Mutating a nanobody against a B12-binding domain

The target was a bacterial B12-binding domain-containing protein, or one domain of it: MQKKRILIGTLGVDQHEVGSRVVSRILRDAGMEVIYIGRFNTPKSIIKTTIEESVNVIGLSCYSWEYLSYVPELIDLLKKEGIDIPVVVGGGIFTKSDELKLKEIGVQAVFGPGTSSDRIVQGIEQVIQKVSNETI

The starting nanobody was: EVQLQESGGGLVQAGGSLRLSCAASGSTLSNYNVGWYRQAPGKQREVVAVINKYGITLYVDSVKGRFTISRDNAKNTVYLQMNSLKPEDTAVYYCNVEDYYNPDDQEWGKGTLVTVSS

Predicted starting complex, target first:
Amino acid sequence: MQKKRILIGTLGVDQHEVGSRVVSRILRDAGMEVIYIGRFNTPKSIIKTTIEESVNVIGLSCYSWEYLSYVPELIDLLKKEGIDIPVVVGGGIFTKSDELKLKEIGVQAVFGPGTSSDRIVQGIEQVIQKVSNETI
Amino acid sequence: EVQLQESGGGLVQAGGSLRLSCAASGSTLSNYNVGWYRQAPGKQREVVAVINKYGITLYVDSVKGRFTISRDNAKNTVYLQMNSLKPEDTAVYYCNVEDYYNPDDQEWGKGTLVTVSS
């Protein structure tokens, strides 16, 4: 059985938690194990929790422009540490150009506002399946 | 239940320094994100500085380089060193703790007044 252990949190001083709590509920209802870490997370703190909790996917709920700096920093740190854990991003206002740029730097999926719960679950499951196939 | 007591507020001239303390009782702070917030008259309470469970600090732009948050887990106490104080830093300062994995598990202090005169 593939592990479906998902980290969900927000970065920086962003205090918007409603969306990330809703996503956490959706993923748990779908049978995933969710490690919810709320707010005030940095790239370094996310990496520490990822290792401590044996997380399979890092999910970032982004409602402020802070993601433009923190997400690239997280991706860079994961590469430097040799950690092959996919990052997905959701909850922000993303243009098509923003989505393409995030995927180019290594984000595995971007979920815009209004993405249905079924599409979020399916997207996370596809990310997990893709990484497992590549790692074997 | 965590109980919080702030101290160290007072009147200071612009350019001066103060050190706020937040002593916790009833539980340890080692699994908490700890923050300092402030509320000026007629304004909403706003975050100032946070030290997360792993000891990593975050600051809002208006205080970066002037304020330093620190945590002494052995003393169950969090500090806010405030340097180069400005009149716009005048506010009631509140300590907050929230559980790292369960943010609804949080507590607030009663606040300590900081007044910065020009």

The site spanned loops, a strand and helices. In the binder, framework Val47 and CDR2 residues Val50 and Leu58 gathered around target Phe40, while CDR2 Tyr54 and Ile56 lay against the target helix bearing Ser45. In CDR3, Tyr100, Tyr101 and Pro103 covered target Ile35 to Ile37, and Glu98 and Asp104 paired with target Arg39 and Arg21, respectively.

All structures and mutational effects were predicted by computation, not measured. Numbering runs sequentially along each chain, not by an antibody scheme. Each trial mutated the template, the best binder so far.

Trial 1 changed tyrosine 54 to glutamate and tyrosine 101 to aspartate, and predicted binding was greatly reduced. The tyrosines had hydrogen-bonded to target Glu52 and Glu53, respectively. The variant could not be placed reliably, perhaps because carboxylates would repel those glutamates.

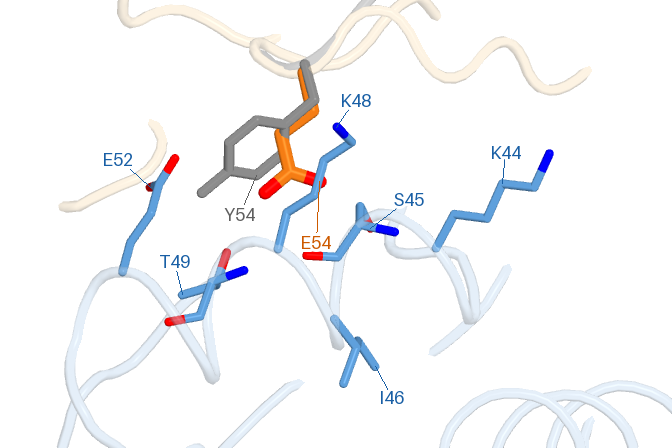
Tyrosine 54 (gray) to glutamate (orange), overlaid on the template pose, with target Lys48, Thr49 and Glu52 in blue. Dashes in these pictures mark polar contacts in a single prediction; the discussion ignores those that don't recur across predictions.

Trial 2, lysine 53 to tyrosine with tyrosine 59 to phenylalanine, was computed to be favorable. In CDR2, position 53 lost a marginal contact with target Glu52, and position 59 began to graze target Val13. These small changes did not explain the gain. Both mutations entered the template.

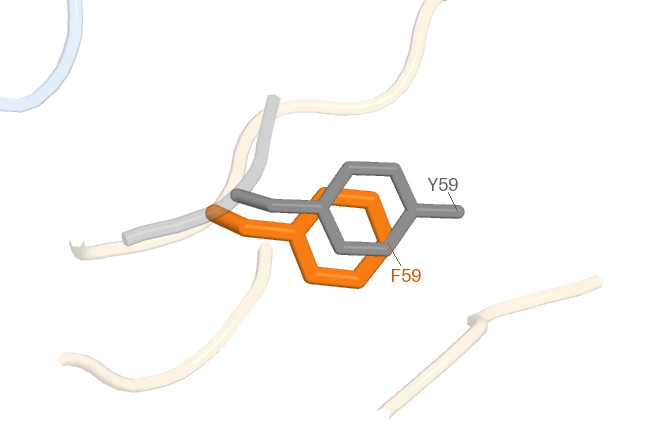
Tyrosine 59 to phenylalanine, with no target residue near enough to draw.

In trial 3, leucine 58 to alanine and glutamate 98 to proline were predicted to impair binding severely. No dependable pose emerged. Alanine probably could not replace leucine against target Gly12, Phe40 and Thr42, and proline could not keep the salt bridge to target Arg39.

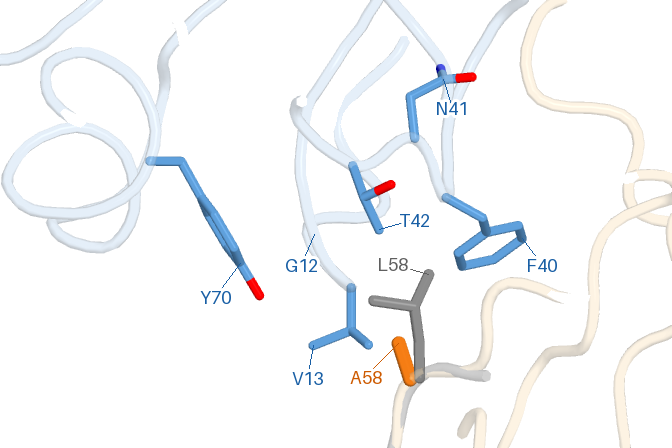
Leucine 58 to alanine, overlaid near target Gly12, Phe40 and Thr42.

Trial 4 combined tyrosine 54 to arginine with aspartate 104 to tyrosine and was computed to be highly unfavorable. It removed a ring that lay against target Ser45 and Lys48, along with the charge that paired with target Arg21. The new contacts were uncertain.

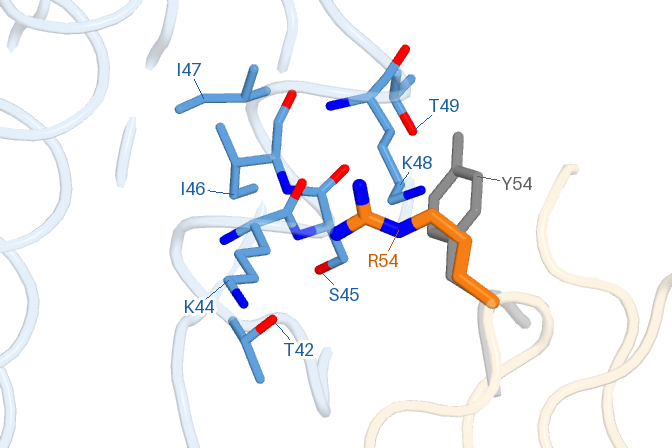
Tyrosine 54 to arginine, overlaid near target Ser45, Lys48 and Thr49.

With isoleucine 56 to serine and tyrosine 101 to isoleucine in trial 5, predicted binding was sharply reduced and the pose unresolved. Ile56 had only skimmed the target, whereas Tyr101 had covered target Ile35 and Ile37. Isoleucine, although hydrophobic, could not supply its hydrogen bond to target Glu53.

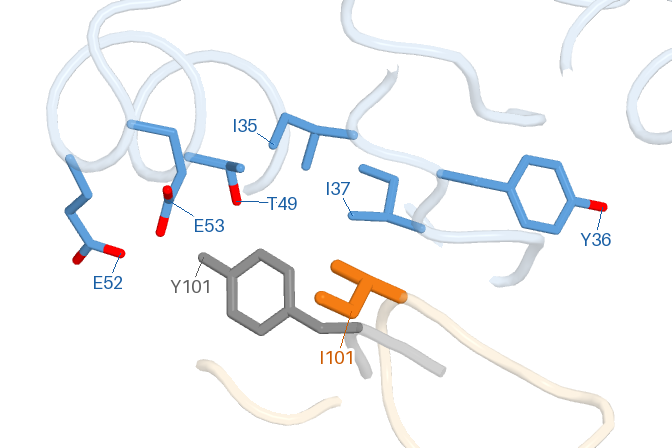
Tyrosine 101 to isoleucine, overlaid near target Ile35, Ile37 and Glu53.

Trial 6, aspartate 104 to tyrosine and glutamine 106 to glutamate, was computed to be unfavorable. In CDR3, Tyr104 rested on target Arg21 without the former salt bridge, while Glu106 turned a faint contact with target Arg39 into a new bridge. Apparently the exchange did not compensate.

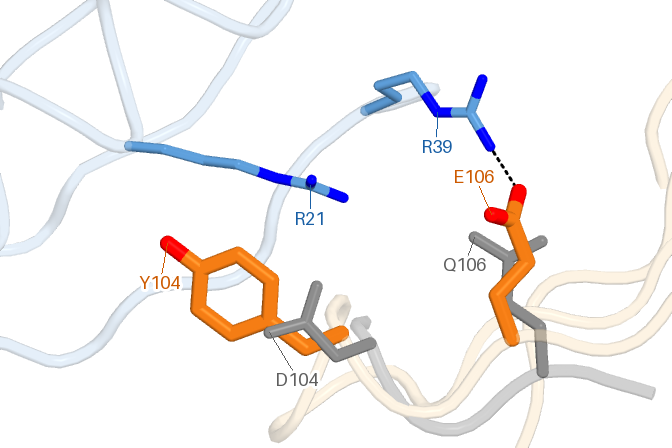
Aspartate 104 to tyrosine and glutamine 106 to glutamate, with target Arg21 and Arg39.

Trial 7 changed asparagine 52 to arginine and tyrosine 101 to arginine, which was predicted to impair binding greatly. Asn52, in CDR2, had hydrogen-bonded to the backbone of target Phe40. No clear pose was found; arginine may have been too long there, or a poor substitute for the flat ring at 101.

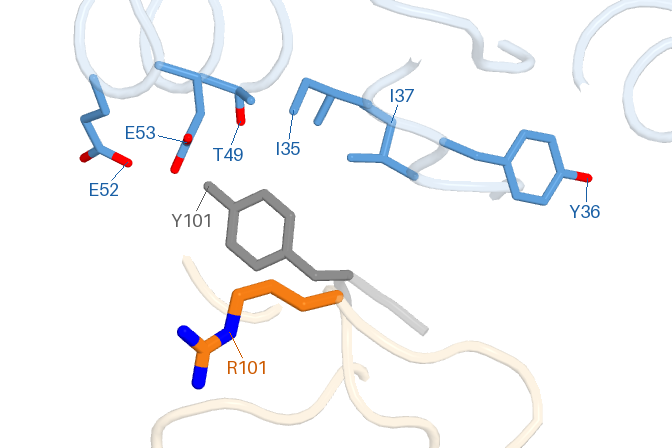
Tyrosine 101 to arginine, overlaid near target Ile35, Ile37 and Glu53.

Trial 8 reverted phenylalanine 59 to tyrosine and changed tyrosine 100 to alanine. Predicted binding was much reduced, with no settled placement. Since the starting design had accommodated Tyr59, the likelier cause was losing Tyr100, which had contacted target Ile37 and hydrogen-bonded to target Thr49.

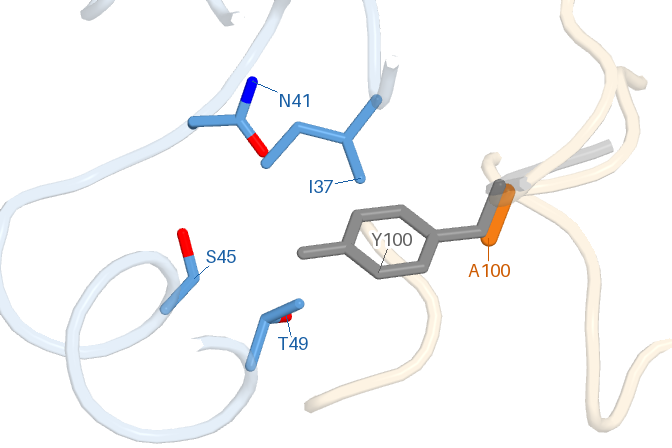
Tyrosine 100 to alanine, overlaid near target Ile37 and Thr49.

Isoleucine 56 to methionine and tyrosine 100 to serine, in trial 9, were computed to be strongly unfavorable. The pose was uncertain. Serine kept a hydroxyl but probably lacked the reach to meet target Thr49 or cover target Ile37; methionine may also have contributed.

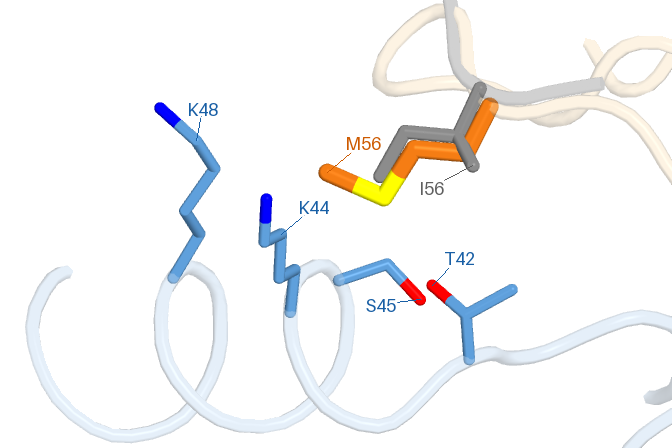
Isoleucine 56 to methionine, near target Thr42, Lys44 and Ser45.

Trial 10, isoleucine 56 to threonine with phenylalanine 59 to leucine, was predicted to impair binding severely. Yet Thr56 sat more firmly against target Thr42, and Leu59 still grazed target Val13. The contacts did not account for the loss.

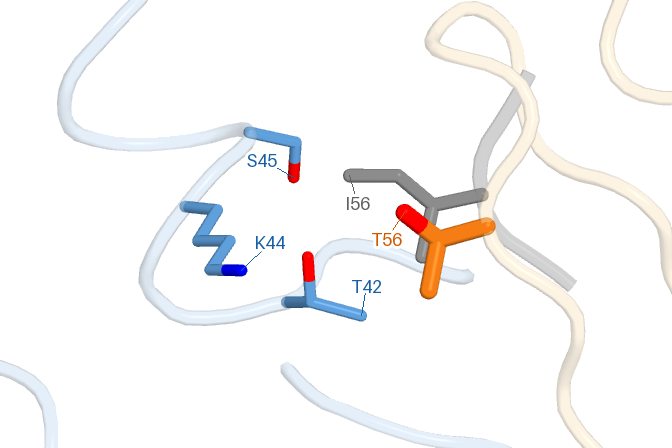
Isoleucine 56 to threonine, near target Thr42, Lys44 and Ser45.

After tyrosine 54 to leucine and leucine 58 to proline in trial 11, predicted binding was greatly reduced, without a credible pose. Leucine could not reproduce the hydrogen bonds to target Thr49 and Glu52, and proline may have distorted the binder's backbone beside target Phe40.

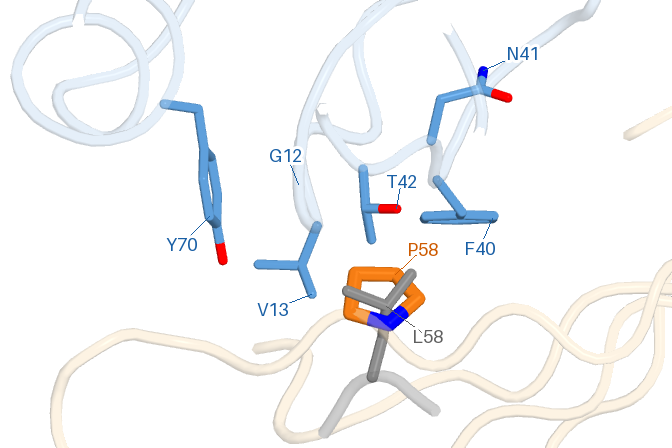
Leucine 58 to proline, near target Gly12, Phe40 and Thr42.

Trial 12 paired valine 50 to leucine with tyrosine 54 to tryptophan and was computed to be very unfavorable. Val50 had touched target Phe40, and Tyr54 the neighboring target helix. Either larger side chain might have crowded its site, but the complex was too uncertain to tell.

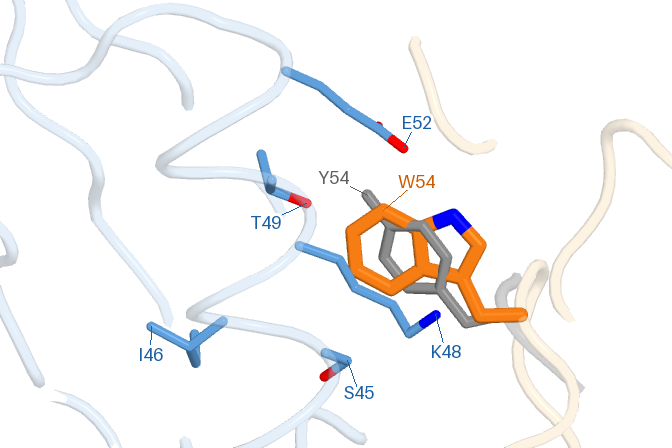
Tyrosine 54 to tryptophan, overlaid near target Ser45, Lys48 and Glu52.

In trial 13, glycine 55 to serine and threonine 57 to proline were predicted to improve binding. Neither CDR2 position made lasting target contact before or after. Replacing glycine and introducing proline both restrict a backbone, so the loop may have been steadied. Both mutations were carried forward.

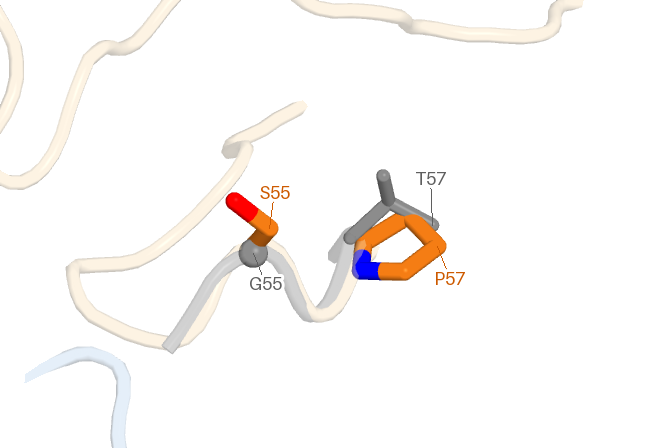
Glycine 55 to serine and threonine 57 to proline, with no target residue in range.

Trial 14, asparagine 52 to arginine and tyrosine 101 to alanine, left predicted binding sharply reduced. The binder lost the amide that bonded to the target Phe40 backbone and the ring that covered target Ile35 and Ile37, and it could not be positioned reliably.

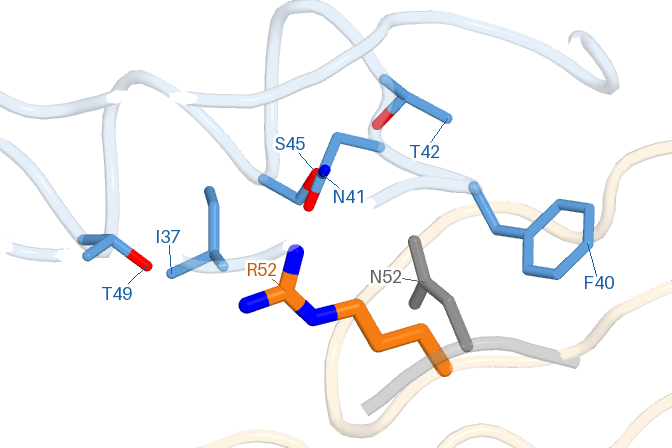
Asparagine 52 to arginine, overlaid near target Phe40, Asn41 and Thr42.

Trial 15 changed tyrosine 54 to tryptophan and leucine 58 to isoleucine. Predicted binding was essentially unchanged, and the template stayed as it was. Trp54 kept the helix packing and a hydrogen bond to target Thr49, but not those to its backbone or to target Glu52. Ile58 preserved leucine's contacts, and binder Tyr100 gained packing against target Thr49. This tolerance of tryptophan suggested that Leu50 had been the problem in trial 12, although the templates differed.

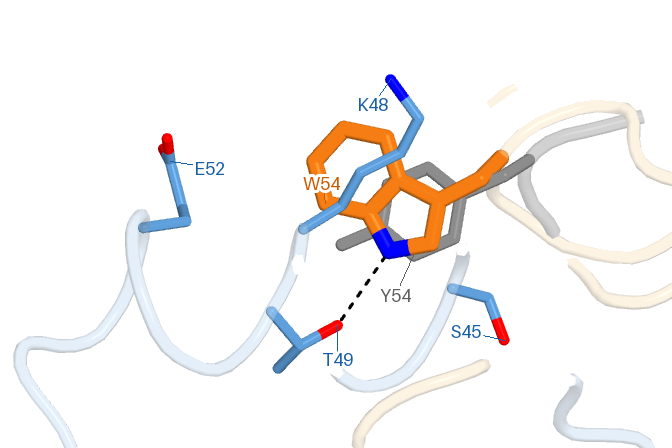
Tyrosine 54 to tryptophan, with target Ser45, Lys48, Thr49 and Glu52.

Tyrosine 54 to aspartate and aspartate 104 to leucine, in trial 16, were computed to be highly unfavorable. No trustworthy pose remained. Plausibly, the short carboxylate packed poorly and repelled target Glu52, while leucine offered target Arg21 no countercharge.

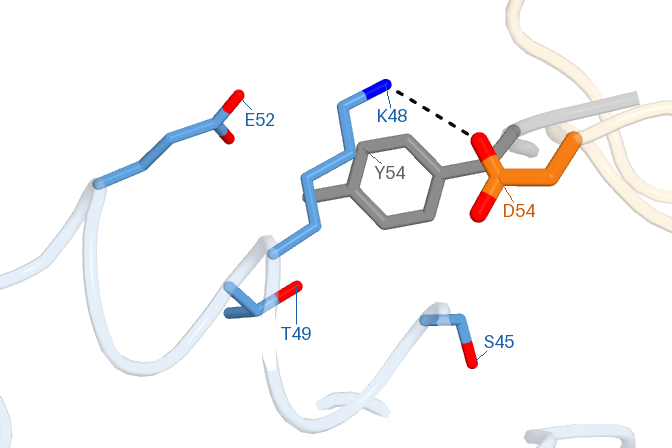
Tyrosine 54 to aspartate, near target Lys48, Thr49 and Glu52.

Trial 17, tyrosine 100 to isoleucine with proline 103 to threonine, was predicted to impair binding greatly, leaving the pose in doubt. Isoleucine had no hydroxyl for target Thr49, and losing the proline that rested on target Tyr36 may have loosened CDR3.

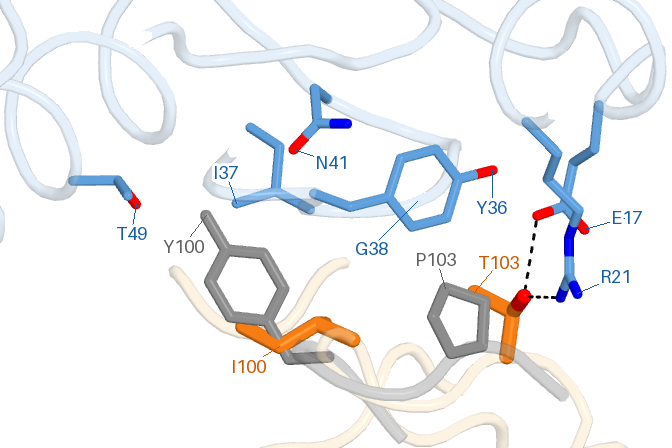
Tyrosine 100 to isoleucine and proline 103 to threonine, near target Tyr36, Ile37 and Thr49.

In trial 18, leucine 29 to isoleucine and aspartate 99 to arginine were computed to be favorable and were kept. Neither position, in CDR1 and CDR3 respectively, contacted the target consistently, so the effect was probably indirect. Elsewhere, binder Val47 gained a backbone hydrogen bond to target Gln15, and binder Ile56 lost its packing against target Thr42.

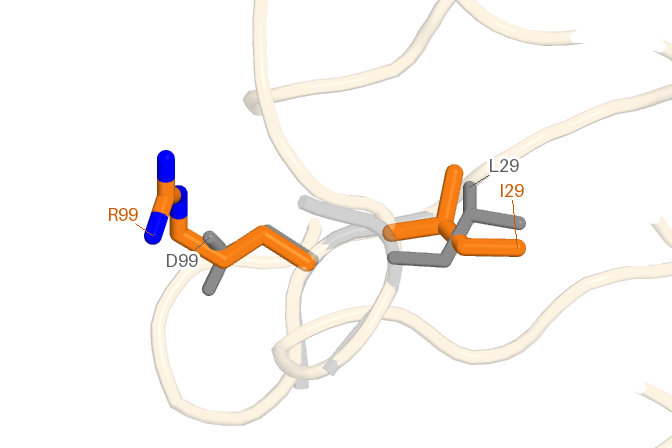
Leucine 29 to isoleucine and aspartate 99 to arginine, with no target residue in range.

The best design combined the mutations of trials 2, 13 and 18: EVQLQESGGGLVQAGGSLRLSCAASGSTISNYNVGWYRQAPGKQREVVAVINYYSIPLFVDSVKGRFTISRDNAKNTVYLQMNSLKPEDTAVYYCNVERYYNPDDQEWGKGTLVTVSS

Its predicted binding was greatly improved over the start, although the interface was modelled with only moderate confidence.

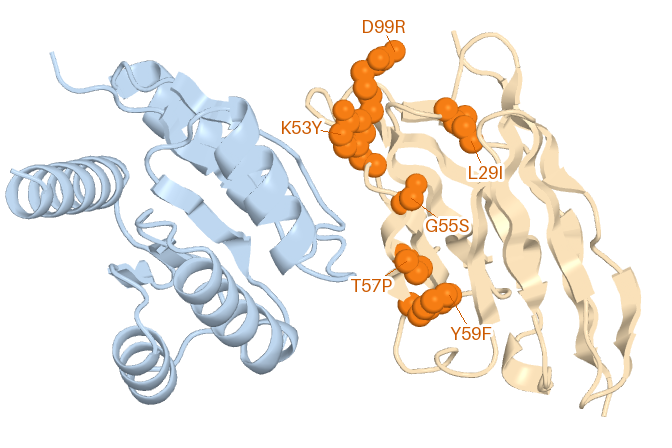
The final complex, with the target pale blue, the binder pale orange and mutated side chains as orange spheres.

For this target, the predictions favored aliphatic binder residues around target Phe40: valine at 47 and 50, and leucine or isoleucine at 58, with Asn52 bonding to the target backbone. They favored a hydrogen-bonding aromatic at binder position 54 against the helix, tyrosines at 100 and 101 reaching across target Ile37 to Thr49 and Glu53, and Pro103 against target Tyr36. Acidic binder residues at 98 and 104 matched target Arg39 and Arg21.

Because mutations came in pairs, individual effects remained inferences. Still, the predictions argued against replacing those three aromatics with small, aliphatic or charged residues, removing either salt bridge, or enlarging positions 50 and 52. Every pair that altered binder Ile56 also fared poorly. The predicted gains came from positions with little or no target contact, while the side chains carrying the interface were left intact.